Side-chain replacements in a minibinder against a molecular chaperone

The target is a molecular chaperone from Alteromonadaceae.

Target sequence: MLSSAAMAAQKIGVVNVQGIFQSLPQAAVIQENIRNEFKDQIEEIGRMEKDIKYYMEKRERDAATMSDAERKELEDKLISLRDEYAGKTQPLQQQIQTRQGEERDKLLGLIKQAIDGIAEKENYDLVLNSNAVAYMAEANNLSQQVVDQVSKIK

Starting binder sequence: SDEDIKEIIREVKAIIRLRLNHFAQIEAFWAKFAVRDAADPDNPDPAVIRTPEELEELLAFLDRLEAQ

This is the structural model for those sequences.
């Protein structure tokens, strides 16, 4: 036999990681869970913003009829609100960013586990992200299998 | 004093701009990796904070006061 079997074809899969994220119900659940986790702090920040606006409007409206003592008290209130607002807003924003990164990384880990499992079971030699691929046959597209598998994880 | 109030306005505006920039960074971050339901008014921003429009209104108000 002169034909060679030494050049076995490589079995290559393709996934669209962004499309997988867009199809997963967990992404919407993550956003709602983070909103609920920080709900009270977000509302507190919102109240400070409303108070800042209220006292600025009061100063603008009433400046001509305020005594020096009343004006000073209003300015002291605005200073206090500015300090509290700055002190609470920046740490809250950092906490939200950290939580979003943790949840994204967790979901990426589940996607990777699904890709690895599919590749082992179906004997793929390589799986590429779609942004590296100019053309694929639909038989090479693993994205829906990954969505189906990850969607079932609680 | 008026200058003290303008300095408070500037500082509050800087904080508000950081919050708005945070929304934009989160939008770009999740658009790369996650579903956003931009057409659902009940779940508009995955960052959980539903008041970018309110922050922009407050910023415009503070801009007006600073210009006086």
């Amino acid at each position: 036999m002169l034909s060679s079997a030494a050049m076995a074809a490589q079995k290559i899969g393709v996934v669209n990681v962004q499309g997988i994220f867009q199809s997963l119900p967990q992404a919407a659940v993550i956003q709602e869970n983070i909103r609920n986790e920080f709900k009270d702090q977000i509302e507190e920040i919102g109240r400070m913003e409303k108070d800042i606006k209220y006292y600025m409007e009061k100063r603008e409206r009433d400046a001509a009829t305020m005594s020096d003592a009343e004006r000073k008290e209003l300015e002291d209130k605005l200073i206090s609100l500015r300090d509290e607002y700055a002190g609470k807003t920046q740490p809250l924003q950092q906490q939200i960013q950290t939580r979003q990164g943790e949840e994204r990384d967790k979901l990426l880990g589940l996607i990777k586990q699904a890709i690895d499992g599919i590749a082992e079971k179906e004997n793929y030699d390589l799986v590429l992200n779609s942004n590296a691929v100019a053309y694929m046959a639909e038989a090479n597209n693993l994205s829906q299998q990954v969505v189906d598998q990850v969607s079932k994880i609680k | 004093s008026d200058e003290d109030i303008k300095e408070i306005i500037r500082e509050v505006k800087a904080i508000i701009r950081l919050r708005l920039n945070h929304f934009a960074q989160i939008e770009a971050f999740w658009a790369k990796f996650a579903v956003r339901d931009a057409a659902d008014p009940d779940n508009p921003d995955p960052a959980v904070i539903r008041t970018p429009e309110e922050l922009e209104e407050l910023l415009a108000f503070l801009d007006r006061l600073e210009a006086q």

Every structure and every effect on binding described here comes from a computer prediction rather than a measurement.

What does F61K, in the binder's third helix, do to binding? It is predicted to impair it, so the starting design remains the running best. F61 lies against the target's K53, M56 and E57. Lysine probably suits this patch less well, removing a flat nonpolar face and bringing a positive charge near K53, but the variant cannot be placed reliably on the target.

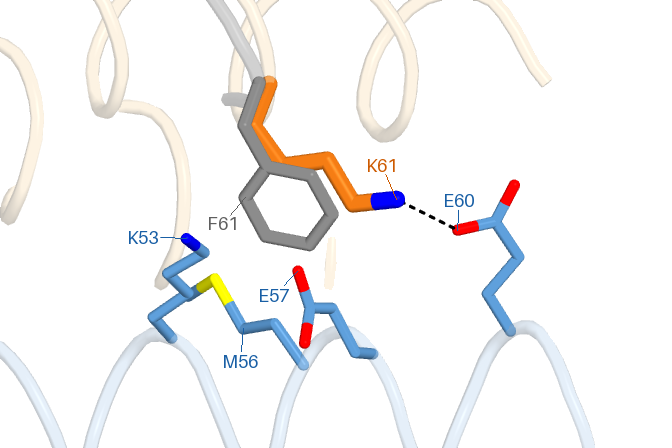
F61K is shown with the old side chain gray, the new one orange, and target residues K53, M56, E57 and E60 blue. Dashes in these pictures mark polar contacts in a single prediction; the text goes by what most predictions agree on, which may be fewer bonds.

Which binds more tightly, the running best or a variant with I8R and I15L in the first helix? The running best, by a wide predicted margin. I8 nestles against the target's L78, I79 and R82, and I15 against its Y85, A86 and T89. Arginine may be unwelcome beside nonpolar residues and another arginine, but the variant's placement is uncertain, and this trial cannot separate the replacements.

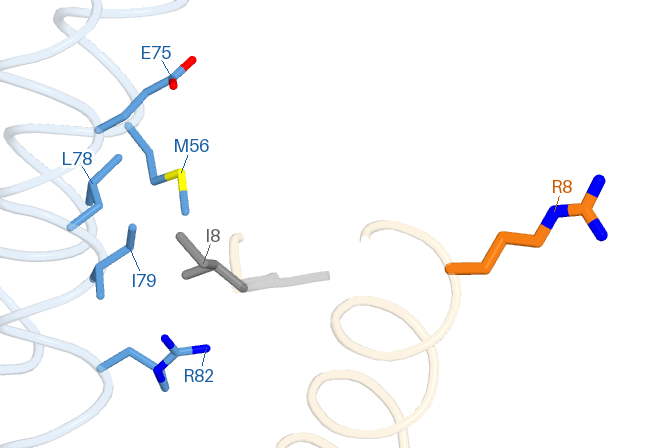
I8R, laid onto the earlier design's pose, appears with target residues L78, I79 and R82.

Is binding preserved, improved or reduced following K32N in the second helix and V48Y in a loop? It is predicted to be preserved, and neither is kept. Binder position 32 only grazes the target either way. Y48 reaches the target's I42, where valine has no stable contact, but the binder's I49 lets go of I42, so the exchange may be even.

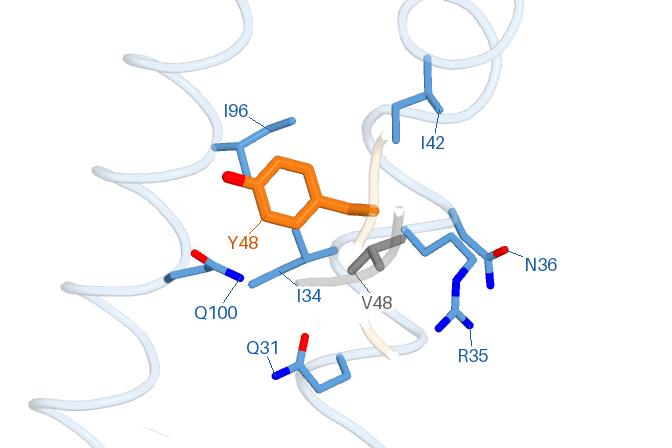
V48Y appears with target residues including R35 and I42.

Does F29T, near the end of the first helix, make the binder bind better? Yes, predicted binding rises sharply, and this variant becomes the running best. F29 leans on the target's R104, whereas T29 meets its F21 and forms a backbone hydrogen bond with its Q18. The binder shifts: its W30 trades target Q100 for F21 and A27, its R19 reaches target I45, and its F33 leaves F21. Removing the bulky ring plausibly lets this end settle better.

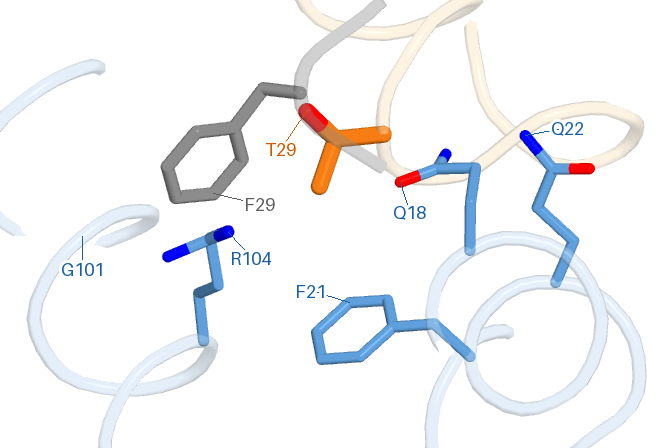
F29T is drawn with target residues Q18, F21 and R104.

True or false: A28G, next door, would cost the binder some binding. True, the predicted loss is large, and alanine stays. Glycine retains the backbone hydrogen bonds to the target's Q18 and Q22, but binder T29 loses its bond to Q18 and binder I26 leaves target Q100. Glycine's flexibility may loosen the end of the helix.

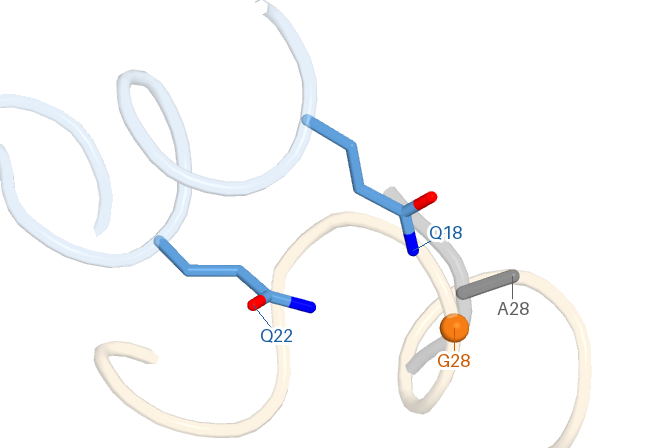
A28G is shown with target residues Q18 and Q22.

How does W30F, at the tip of the first helix, affect binding? It has no clear predicted effect, and tryptophan stays. Both rings touch the target's F21, A27, I30 and Q31, although only tryptophan reaches its R104. The smaller aromatic side chain apparently covers enough of this largely nonpolar patch.

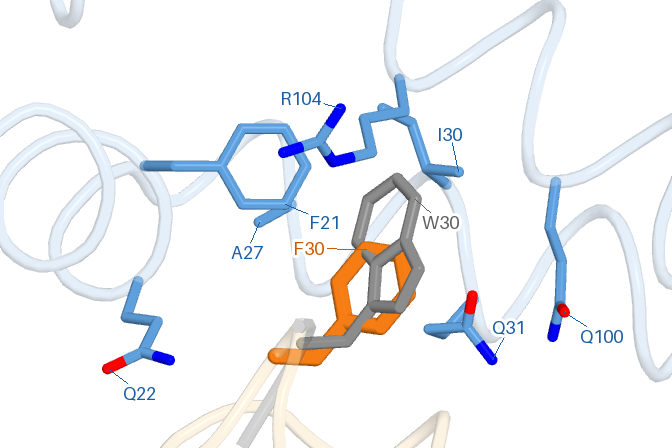
W30F appears with target residues F21, A27, I30, Q31 and R104.

Compare I15L alone with the running best: which binds more tightly? Neither, according to the prediction, so isoleucine stays. Leucine keeps the target's Y85 and A86 and exchanges its T89 for Q90, offering similar nonpolar bulk. This points to I8R as the likelier cause of the earlier paired loss, though that trial uses a binder without F29T.

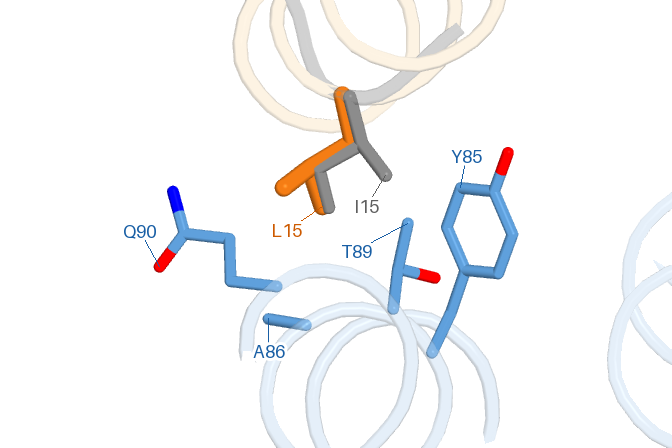
I15L is drawn with target residues Y85, A86, T89 and Q90.

Does D2L, at the start of the first helix, preserve, improve or reduce binding? Predicted binding is preserved, and the replacement is set aside. D2 forms a salt bridge with the target's R59, which leucine merely brushes. That charge pair seems to contribute little, perhaps because water competes for it at the edge of the interface.

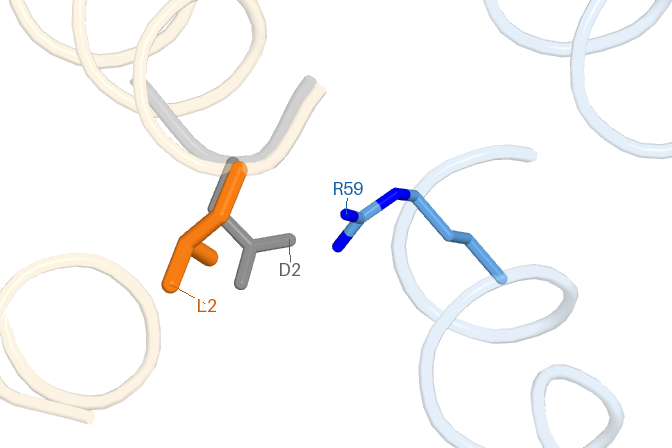
D2L is shown with target residue R59.

Does T29Y help the binder hold the target? No, predicted binding is far weaker, and threonine stays. Tyrosine gives up the target's Q18 and F21 and lies against its A27 and A28, while binder W30 loses target A27 and I30. Both phenylalanine and tyrosine fare much worse than threonine here, suggesting that a large ring interferes with the seating of neighboring W30.

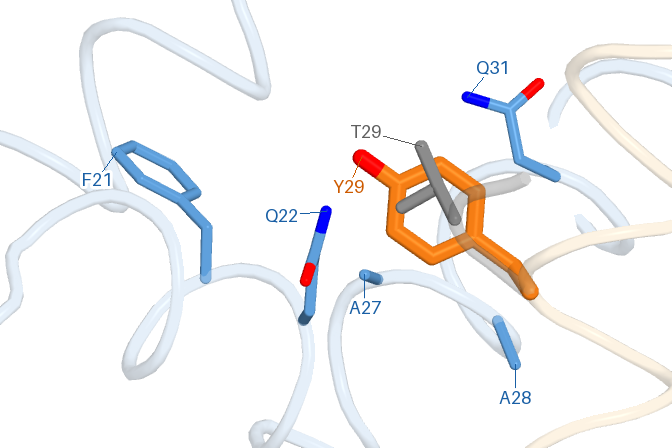
T29Y, with the old binder laid onto the new pose, appears with target residues F21, A27 and A28.

True or false: E11D, in the first helix, would weaken binding. False, binding is predicted to hold steady, and the running best is unchanged. Aspartate, like glutamate, rests against the target's R82 and forms a salt bridge with it. The shorter acid evidently still reaches its partner.

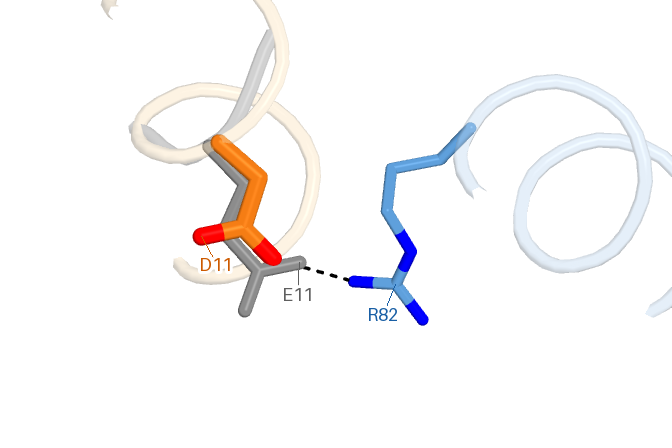
E11D is drawn with target residue R82.

What does D2E do to binding? Essentially nothing in the prediction, so aspartate stays. The longer acid retains the salt bridge to the target's R59. With aspartate, glutamate and leucine all faring alike, this binder position looks permissive.

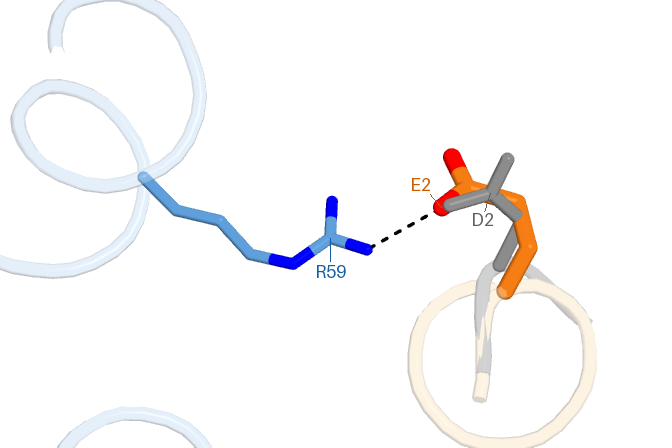
D2E appears with target residue R59.

Which binds more tightly, the running best or a variant with A38S in the second helix? They are predicted to be equivalent, and alanine stays. A38 has no consistent partner, and serine only skims the target's R35. Binder I26 gains target Q31 while binder F33 leaves target A27 and A28, rearrangements that seem to matter little overall.

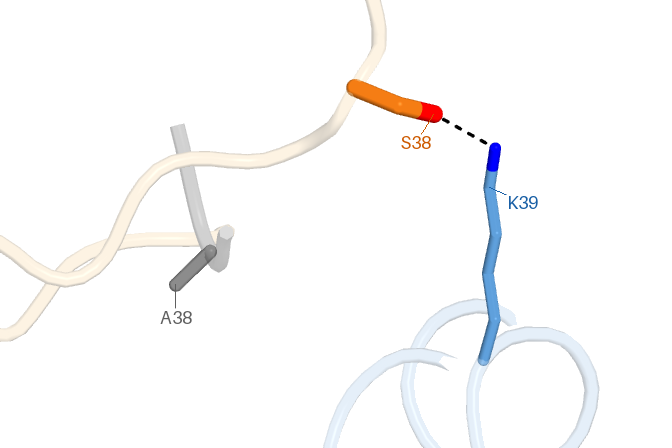
A38S, with the old binder laid onto the new pose, is shown with target residue K39.

Is binding preserved, improved or reduced following L55R in the third helix? It is greatly reduced in the prediction, and leucine stays. L55 hardly reaches the target's E49, and arginine finds no lasting partner, so direct contacts do not explain the loss. The binder shifts, however, with its I5 leaving target M56 and its I8 leaving target R82. Leucine may support the binder's own helix packing, which a charge could disturb.

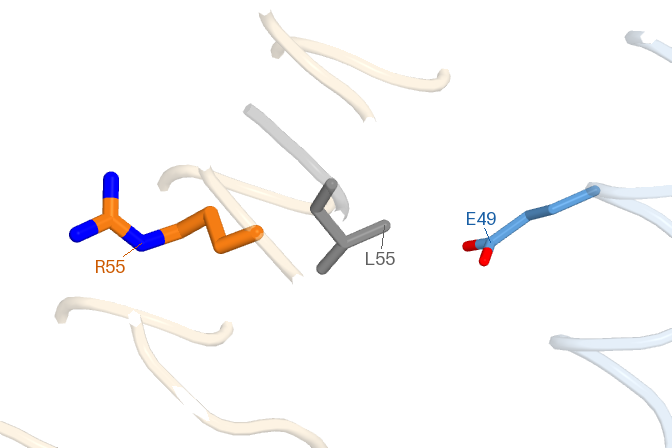
L55R is drawn with target residue E49.

Do the loop replacements A31G and A47S together make the binder bind better? Yes, predicted binding goes up, and both enter the running best. Glycine has less contact than alanine with the target's Q22, while binder position 47 only grazes target G46, R47 and K50 either way. Elsewhere, binder H22 gains a hydrogen bond to target Q100, and binder I26 and A34 meet target Q31, as binder F33 leaves target A27 and A28. This resettling may explain the gain, but neither replacement can be credited alone.

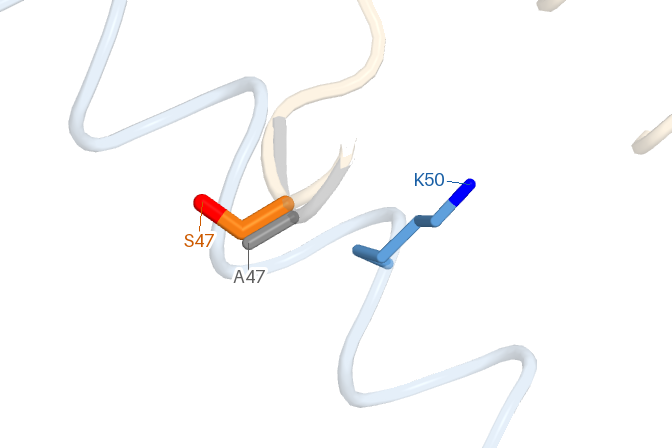
A47S appears with target residue K50.

True or false: D37A, in the second helix, would cost some binding. False, predicted binding improves, and D37A joins the running best. Aspartate has no settled contact, whereas alanine sits against the target's A28 and makes a backbone hydrogen bond with its R35. Binder D40 gains a salt bridge to R35, while binder A34 and R36 lose their backbone bonds to it. A small, uncharged side chain probably fits more easily against this target helix, which also carries the acidic E32.

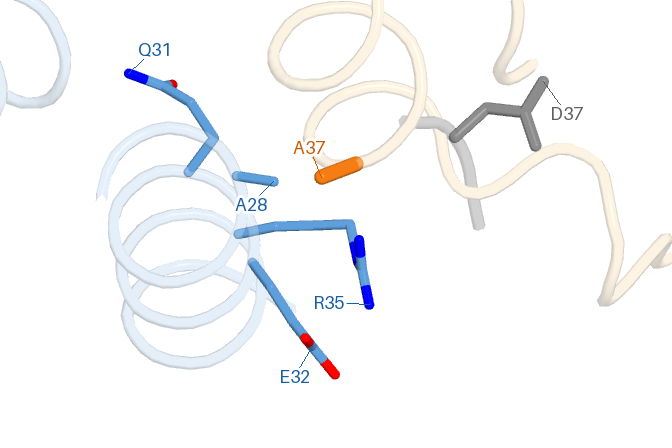
D37A, with the old binder laid onto the new pose, is shown with target residues A28, Q31, E32 and R35.

How does D2E affect binding in this updated running best? No effect is predicted, and aspartate stays. Either acid pairs with the target's R59. Binder S1 loses its backbone hydrogen bond to target E75 at no apparent cost.

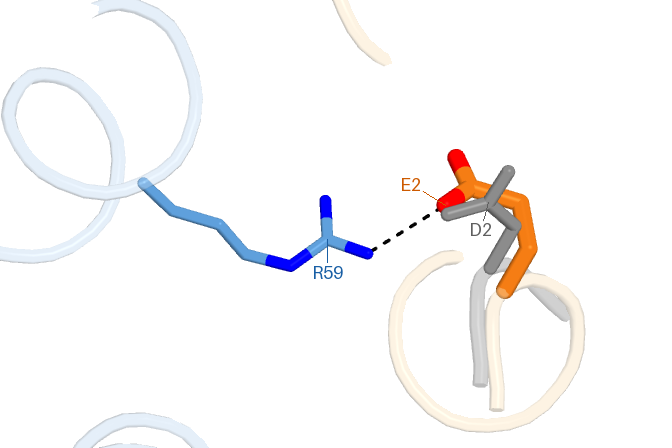
D2E is drawn with target residue R59.

Compare L58H, in the third helix, with the running best: which binds more tightly? Their predicted binding is about equal, so leucine stays. Both side chains lie against the target's E49 and K53. Histidine adds a hydrogen bond to E49, but binder R19 stops packing against that residue, which may offset any benefit.

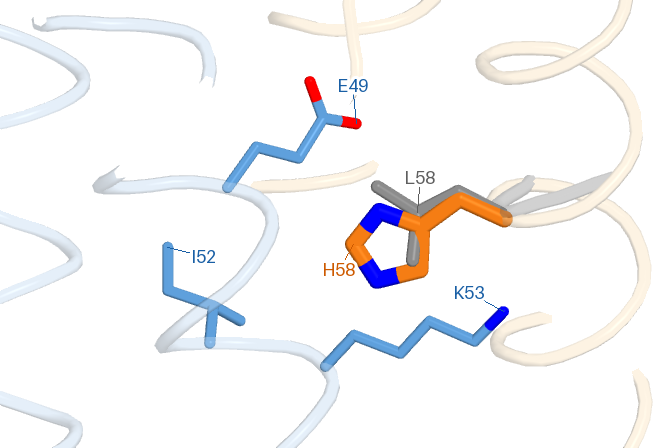
L58H appears with target residues E49, I52 and K53.

The best design overall carries F29T, A31G, D37A and A47S. It is predicted to bind far better than the start, and its interface is modelled with confidence.

Final binder sequence: SDEDIKEIIREVKAIIRLRLNHFAQIEATWGKFAVRAAADPDNPDPSVIRTPEELEELLAFLDRLEAQ

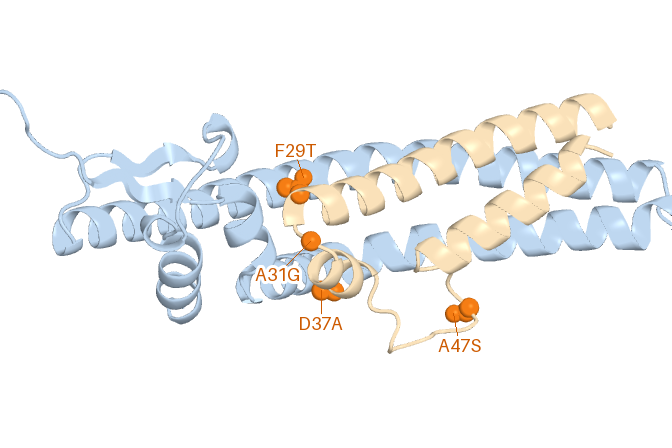
The final complex shows the target in pale blue and the binder in pale orange, with side chains that differ from the start as orange spheres.

The predictions favor a binder whose first helix lays nonpolar side chains along the target: I5 and I9 against target M56, I8 against target L78 and I79, and V12 and I15 around target Y85. Polar partners accompany them, with binder E11, R19 and H22 meeting target R82, E49 and Q100, respectively. Several of these roles rest on modelled contacts alone. An aromatic ring suits binder position 30, against target F21, A27 and I30, and phenylalanine suits position 61, over target M56. Small side chains are favored around the end of the first helix and in the second: alanine at 28, threonine at 29 and alanine at 37. Glycine at 31 and serine at 47 are supported only as a pair.

Binder positions 2, 11, 15, 38 and 58 tolerate the alternatives tried. The predictions argue against a large ring at 29, glycine at 28, and positively charged side chains at 55, 61 and probably 8.